# Exploring a nanobody against an ArsR family regulator

The target is an ArsR family transcriptional regulator from Sulfolobaceae: MSDDLKKIIELLNNPVLSNSSRLGILISLYILGKTTFAELQKSTEIPKSSLHMHLQILEENGLVTVKKIPTLSGPRTIVQITEKGVEEIKKYINVIRDIKI

The starting nanobody, numbered sequentially like the target, is: QVQLVEYGGGSVQAGGYLRLSCVASGSTSRILVTGWYRQAPGKERELVASITSLGSTNYADSVKGRFTISRDNAKNTVYLQMNSLKPEDTAVYYCAAQKIQDIGKTYWGQGTQVTVSS

The two are predicted to dock like this:
């Protein structure tokens, strides 16, 4: 089995990020960094209850933080990618970039 | 990092109107919320109105129906339209903003005086 194929299969077997919604959320947070739940929902168009569930799974796996923080306009739910989350996304980027076609 | 400057303060008769502007400069990307506060002599600073990056607005009960907050993103400017002004609205008005990247920090303008005479 080629090294490229082996790396792709490892990505597909990731139990957290093999879900397309969770991968998309983490990529979005990699690009945006810190954001609000409301902004993330608007960007991803994921239904509110599903987004909440996916963020809980991502947080339980150490890939994001989810915190309610007071603001000028009242409490807001803030979502941020962790250092571990950044490392996981970089693995994905490196595999794609290194594929020889 | 963000600089806020208020414009549009002044003196007006009761029942009049003013429009305040808050112009943001510097690192203005990712502003989550901008608001107007006011402080009358001997009183605590109070929130008047706020607007979020998604356009959601909030108003103090004392100004609902009279004041309107709005934003022009192209000009990095937030406005407060103040109609049906009362002597009780006399205060220094401050613009405030919070950025998502350092949400615990509030950036403040220098303030602009609004005086409403009977």
């Amino acid at each position: 089995m080629s090294d490229d194929l082996k790396k792709i299969i490892e990505l597909l077997n990731n139990p957290v990020l093999s879900n397309s919604s969770r991968l998309g959320i983490l990529i979005s947070l990699y690009i945006l960094g810190k954001t609000t739940f409301a902004e993330l929902q608007k960007s991803t168009e994921i239904p509110k209850s599903s987004l909440h569930m996916h963020l809980q799974i991502l947080e339980e796996n150490g890939l994001v933080t989810v915190k309610k923080i007071p603001t000028l306009s009242g409490p807001r739910t803030i979502v941020q990618i962790t250092e571990k989350g950044v490392e996981e996304i970089k693995k994905y980027i490196n595999v794609i970039r290194d594929i020889k076609i | 990092q963000v600089q806020l400057v208020e414009y549009g303060g002044g003196s007006v008769q009761a029942g009049g109107y003013l429009r305040l502007s808050c112009v943001a400069s510097g690192s203005t990307s990712r502003i989550l919320v901008t608001g107007w506060y006011r402080q009358a002599p001997g009183k605590e600073r109070e929130l008047v109105a706020s607007i979020t990056s998604l356009g959601s607005t909030n108003y103090a009960d004392s100004v609902k129906g009279r004041f309107t907050i709005s934003r022009d993103n192209a000009k990095n400017t937030v406005y407060l339209q103040m109609n049906s002004l009362k002597p009780e609205d006399t205060a220094v008005y401050y613009c405030a903003a919070q950025k998502i990247q350092d949400i615990g920090k509030t950036y403040w303008g220098q303030g602009t005086q609004v005086t409403v005479s009977s």

All structures and effects described here come from computation, not from experiment.

## Round 1: I100Q

Problem: What happens when glutamine replaces I100 in the nanobody's CDR3?

Solution: The variant is expected to be a far weaker binder than the starting design, our first reference. I100 packs against target K34, T35 and I78, whereas the glutamine variant cannot be placed reliably. A polar amide probably suits this patch less than a branched hydrocarbon does.

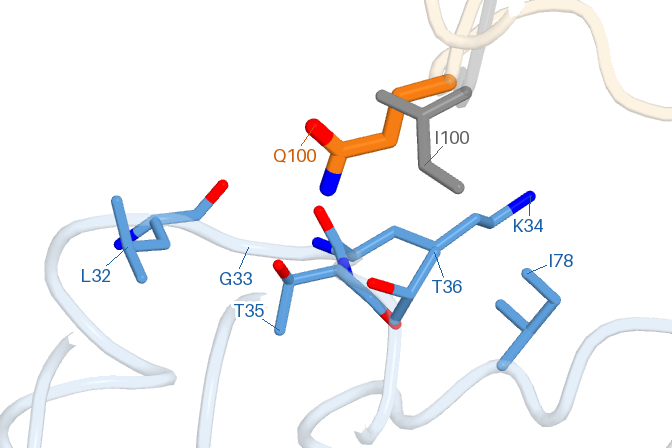
I100Q, laid onto the reference pose near target K34, T35 and I78, with the old side chain gray, the new one orange and target residues blue. Only one of the repeated predictions is pictured each time, with dashes for its possible hydrogen bonds; a bond that most other predictions lack is treated as absent in the text.

## Round 2: R30Y

Problem: How does tyrosine fare in place of R30 in CDR1?

Solution: R30Y is predicted to be very harmful. The arginine forms a salt bridge with target E39 and hydrogen bonds to T35 and the K34 backbone. Tyrosine lacks the positive charge, which may be why no dependable binding mode emerges.

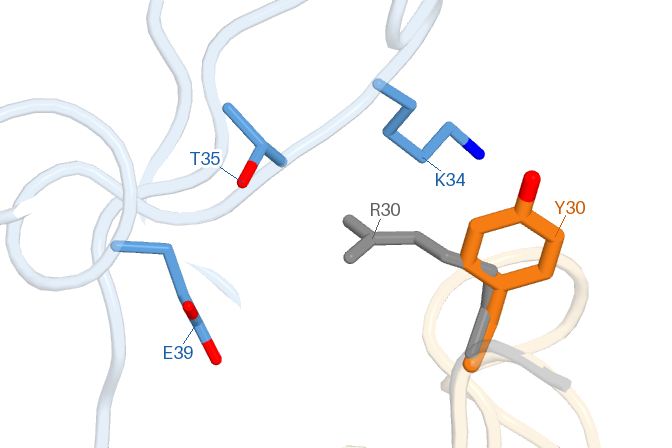
R30Y beside target K34, T35 and E39.

## Round 3: L32I/N58R/Q101E

Problem: What follows from one substitution in each CDR?

Solution: The set is predicted to be harmless but no improvement, so the reference stays. Binder I32 rests on target T36 as leucine did. R58 reaches target S73, touching it and hydrogen bonding to its backbone, where asparagine had no steady contact, and binder A96 meets target L72. These gains may be offset by two losses: Q101's backbone hydrogen bond to target K34, and R30's bond to target T35.

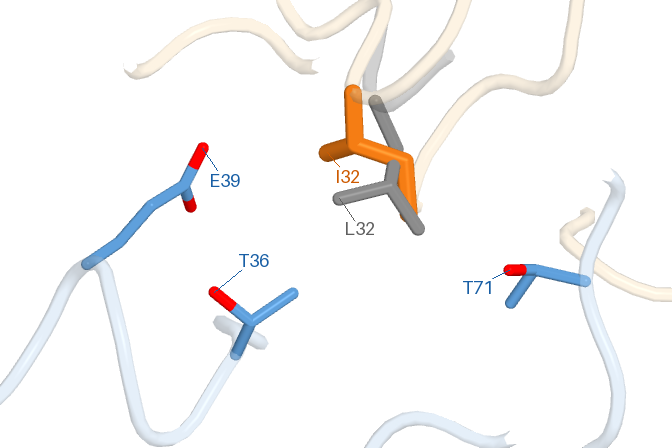
L32I with target T36, E39 and T71.

## Round 4: L32I/L54I

Problem: What if leucines in CDR1 and CDR2 both become isoleucine?

Solution: The pair is expected to help, and this design becomes the reference. Binder I32 still lies against target T36. I54 keeps leucine's contacts with target A38 and E39 and adds K42, while binder I103 gains target I78. Branching nearer the backbone may improve the fit, though neither substitution can be credited alone.

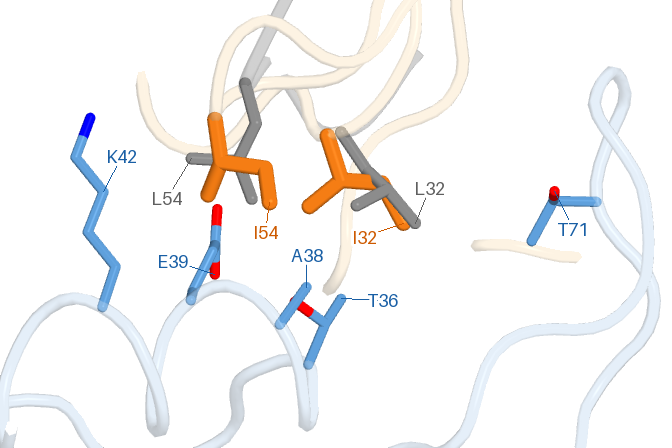
L32I/L54I among target T36, A38, E39, K42 and T71.

## Round 5: T52N/I103P

Problem: How does the reference respond to asparagine in CDR2 and proline in CDR3?

Solution: Together they are expected to hurt badly. In the reference, T52 only grazes target S73 and R76, while I103 packs against target I69 and I78. The variant has no trustworthy pose. Proline could distort CDR3, but the asparagine may also contribute.

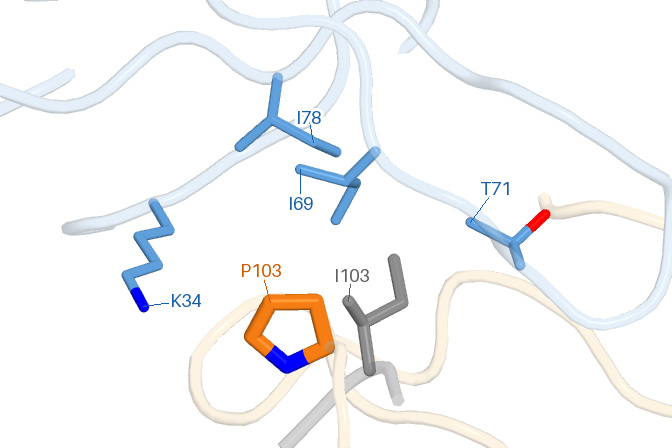
I103P near target K34, I69, T71 and I78.

## Round 6: I54L/Q98N/I103V

Problem: What comes of restoring leucine in CDR2 while shortening two CDR3 side chains?

Solution: Predicted binding is about the same, and the reference stands. L54 still covers target A38, E39 and K42, so that last contact does not require isoleucine. N98 keeps glutamine's contacts with target T71 and L72, and V103 stays on target I69 and I78. New hydrogen bonds, from binder Y37 to the target L72 backbone and from the Q101 backbone to target K34, bring no net gain.

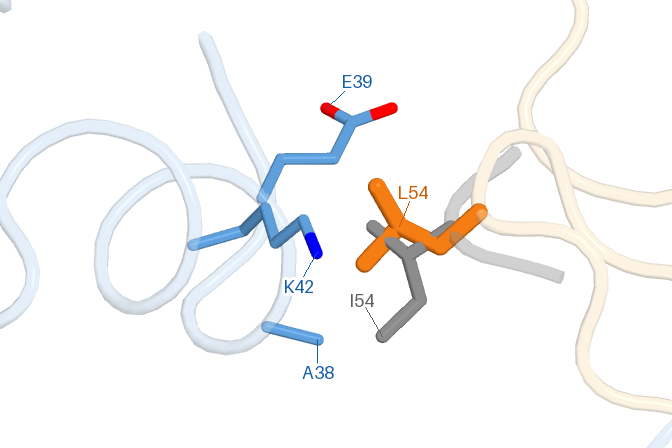
I54L against target A38, E39 and K42.

## Round 7: R30H/A97Y/I100F

Problem: What do three ring-bearing side chains do in CDR1 and CDR3?

Solution: This design is expected to be a much weaker binder, and its placement is uncertain. Histidine is shorter than R30 and mostly uncharged, a poor partner for target E39. Tyrosine adds bulk where A97 skims target L72, as does phenylalanine where I100 meets target K34, T35 and I78. Any of these could be responsible.

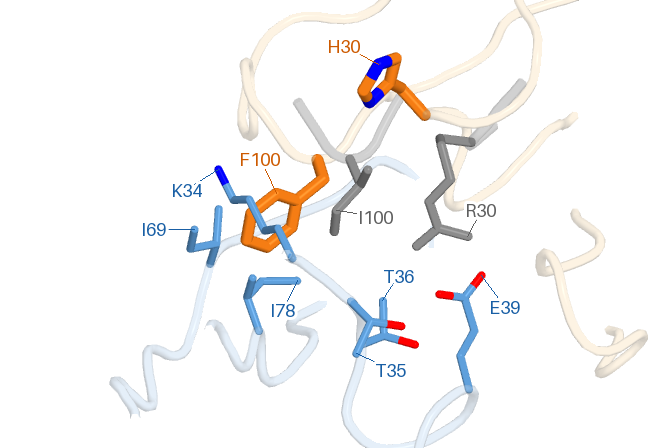
R30H/I100F, laid onto the reference pose near target K34, T35, E39 and I78.

## Round 8: R30G/I54L

Problem: What if position 30 loses its side chain while 54 returns to leucine?

Solution: The combination is predicted to be harmful. G30 makes no lasting contact, giving up arginine's links to target K34, T35 and E39. L54 touches the same three target residues as isoleucine, so the missing arginine is the likelier cause.

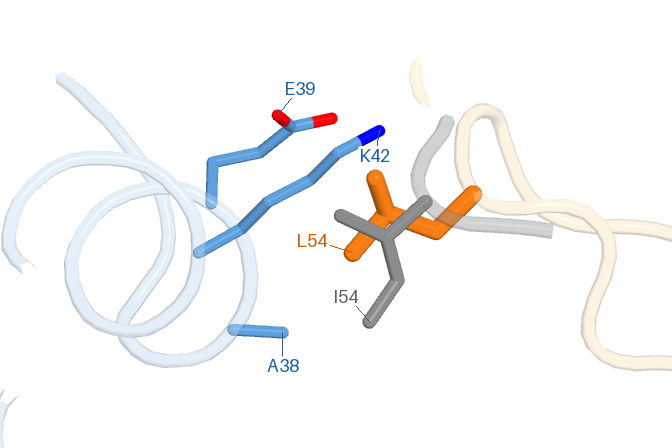
I54L alongside target A38, E39 and K42.

## Round 9: T52L/I103M

Problem: How do leucine in CDR2 and methionine in CDR3 work together?

Solution: A far weaker binder is expected, with no convincing pose. Leucine may crowd the spot where T52 brushes target S73 and R76, or flexible methionine may fit target I69 and I78 less well than I103. The two effects cannot be separated.

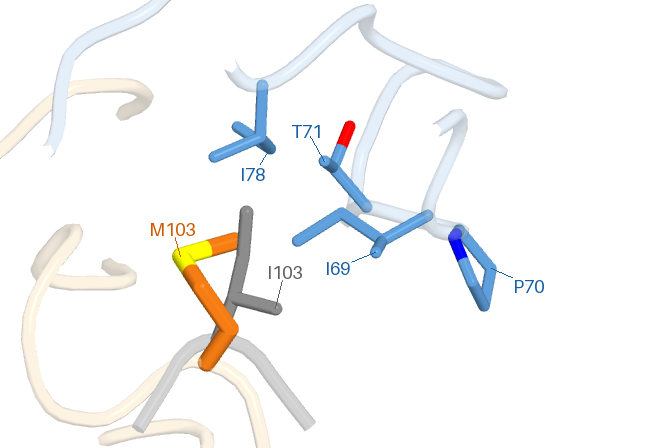
I103M near target I69, P70, T71 and I78.

## Round 10: T52A

Problem: What happens when T52 in CDR2 shrinks to alanine?

Solution: T52A is expected to hurt. Alanine keeps a faint contact with target R76 and loses the one with S73. So small a change hardly explains the result; threonine may help shape its own loop.

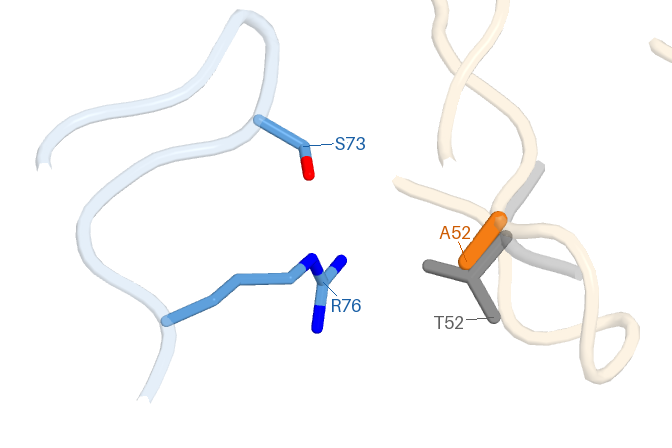
T52A beside target S73 and R76.

## Round 11: S53N/I54V/I100H

Problem: What results from changing two CDR2 neighbors along with I100 in CDR3?

Solution: The trio is predicted to be very harmful, leaving no reliable pose. Asparagine may disturb S53's hydrogen bond to target E39, and valine offers less surface than I54 to target A38, E39 and K42. Histidine puts a polar ring on I100's packing site. No single cause is isolated.

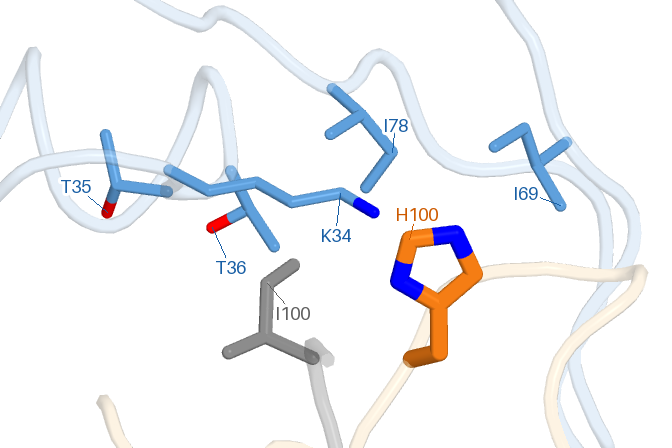
I100H, laid onto the reference pose near target K34, T35, T36, I69 and I78.

## Round 12: I54Y

Problem: How does tyrosine compare with isoleucine at position 54 in CDR2?

Solution: It is expected to hurt greatly. Y54 still touches target E39 and K42 but loses A38, and a new contact between binder A96 and target L72 does not compensate. The ring is probably too large to settle against this helix as isoleucine does.

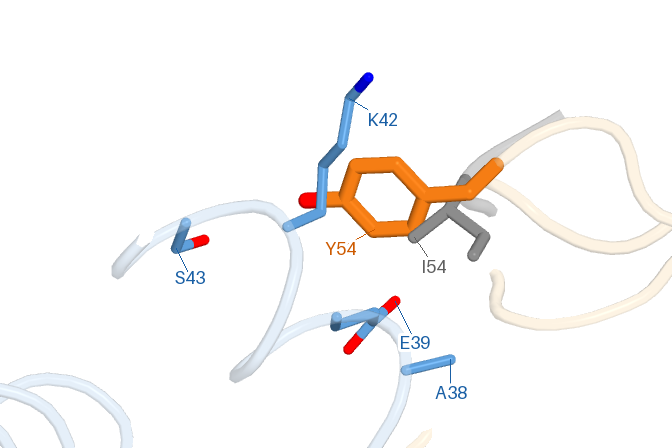
I54Y with target A38, E39, K42 and S43.

## Round 13: S53G/I54F

Problem: What about glycine and phenylalanine side by side in CDR2?

Solution: This variant is expected to be a much weaker binder and cannot be positioned with confidence. Glycine removes the S53 hydroxyl, a hydrogen-bond partner for target E39. Phenylalanine may fit the A38, E39 and K42 patch as poorly as tyrosine, though either substitution could be at fault.

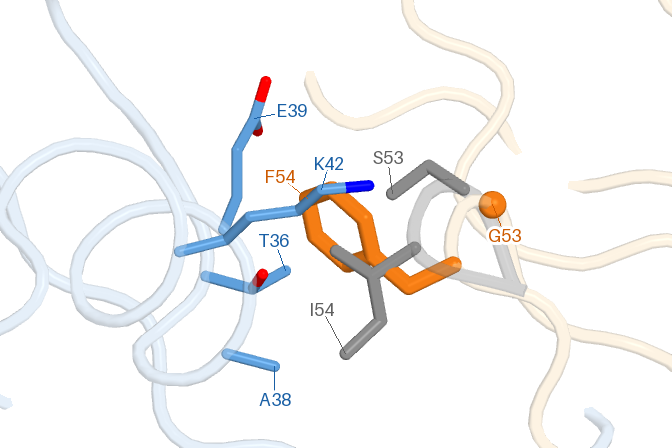
S53G/I54F near target T36, A38, E39 and K42.

## Round 14: R30D/S50I/I100V

Problem: How does a charge reversal in CDR1 combine with substitutions in CDR2 and CDR3?

Solution: The set is predicted to be severely harmful, and no credible pose results. D30 would face the like charge of target E39. Isoleucine adds bulk where S50 lightly meets target L72 and S73, and valine trims I100's packing surface. Repulsion is a plausible but unisolated cause.

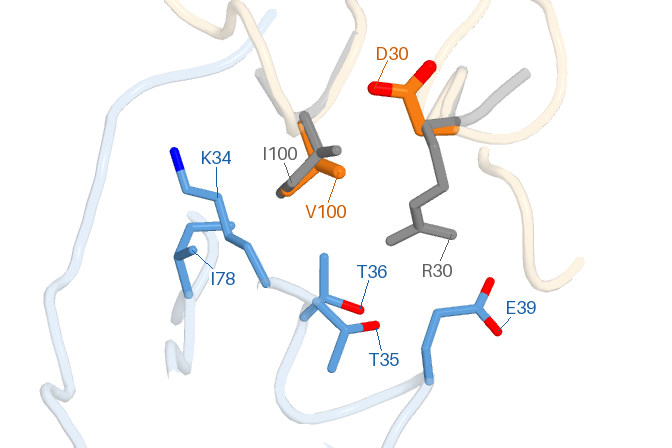
R30D/I100V near target K34, T35, T36, E39 and I78.

## Round 15: Q98N

Problem: What does shortening Q98 in CDR3 do by itself?

Solution: Q98N is predicted to be helpful and gives the new reference. Like glutamine, asparagine packs against target T71 and L72 and hydrogen bonds to the L72 backbone. In the binder's framework, Y37 gains a hydrogen bond to that backbone and L47 meets target S73. The shorter amide may let this target loop sit closer, a benefit perhaps masked by the other substitutions in round 6.

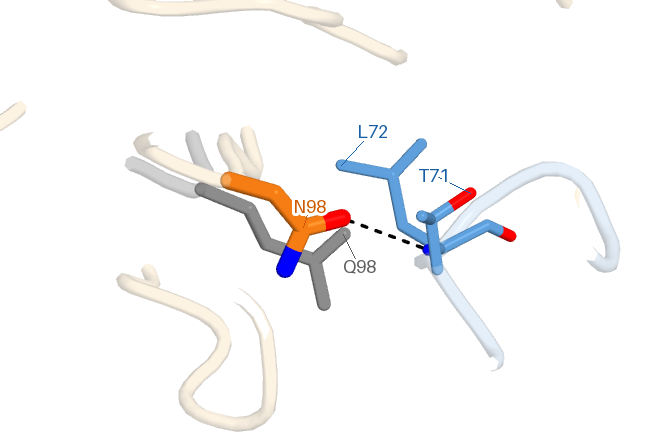
Q98N beside target T71 and L72.

## Round 16: S56D/Q101S/I103V

Problem: What follows from an acid in CDR2 and two smaller CDR3 residues?

Solution: This design is expected to be a stronger binder and becomes the reference. D56, like serine, has no steady target contact, and S101, like glutamine, only skims target K34. V103 keeps target I69 and I78 but drops T71. Binder I100 gains a backbone hydrogen bond to target K34, and A96 packs on target L72 while N98 ceases to. CDR3 may settle better, but no single substitution earns the credit.

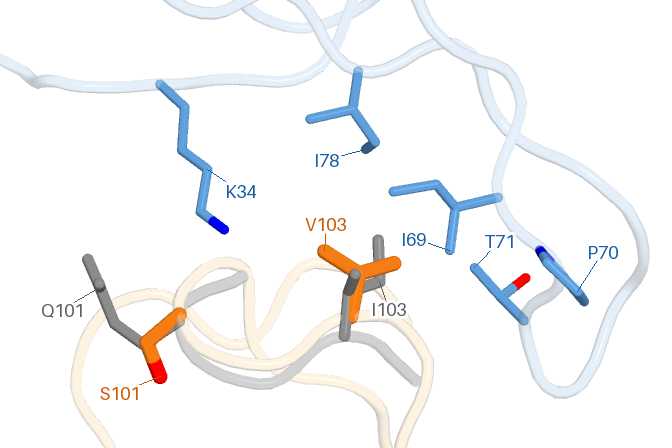
Q101S/I103V near target K34, I69, P70, T71 and I78.

## The resulting design

The best design overall carries L32I/L54I/S56D/Q98N/Q101S/I103V. It is expected to be a far stronger binder than the start, with moderate confidence in its modelled interface.

Its sequence is: QVQLVEYGGGSVQAGGYLRLSCVASGSTSRIIVTGWYRQAPGKERELVASITSIGDTNYADSVKGRFTISRDNAKNTVYLQMNSLKPEDTAVYYCAANKISDVGKTYWGQGTQVTVSS

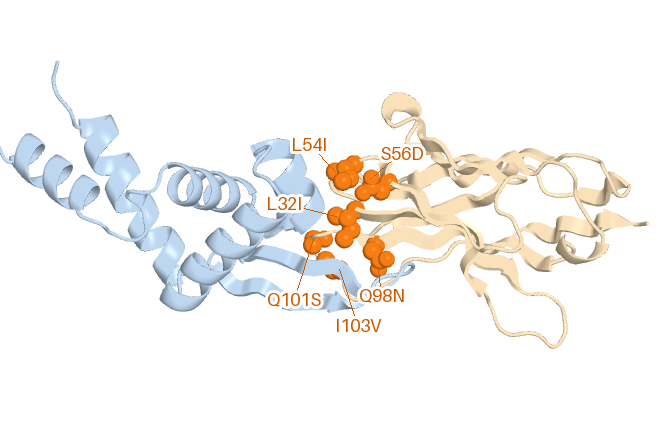
The final complex, with the target pale blue, the binder pale orange and side chains that differ from the start as orange spheres.

## What this target wants

At the target's helix, the predictions favor binder R30 and S53 as partners for E39, with the arginine also bonding to target T35. They favor a branched aliphatic residue at binder position 54, isoleucine in the best design, over target A38, E39 and K42.

Along the target's strands, they favor aliphatic packing: binder I32 on T36, I100 on K34, T35 and I78, and valine or isoleucine at 103 on I69 and I78. The target's T71 to S73 loop is held by binder V33, Y37, L47, A96 and N98, with the short amide at 98 preferred.

The predictions argue against an aromatic ring at 54 and against replacing R30, T52 or I100. Every design that altered one of those three, or S53, is expected to be a weaker binder, although many carried several substitutions at once.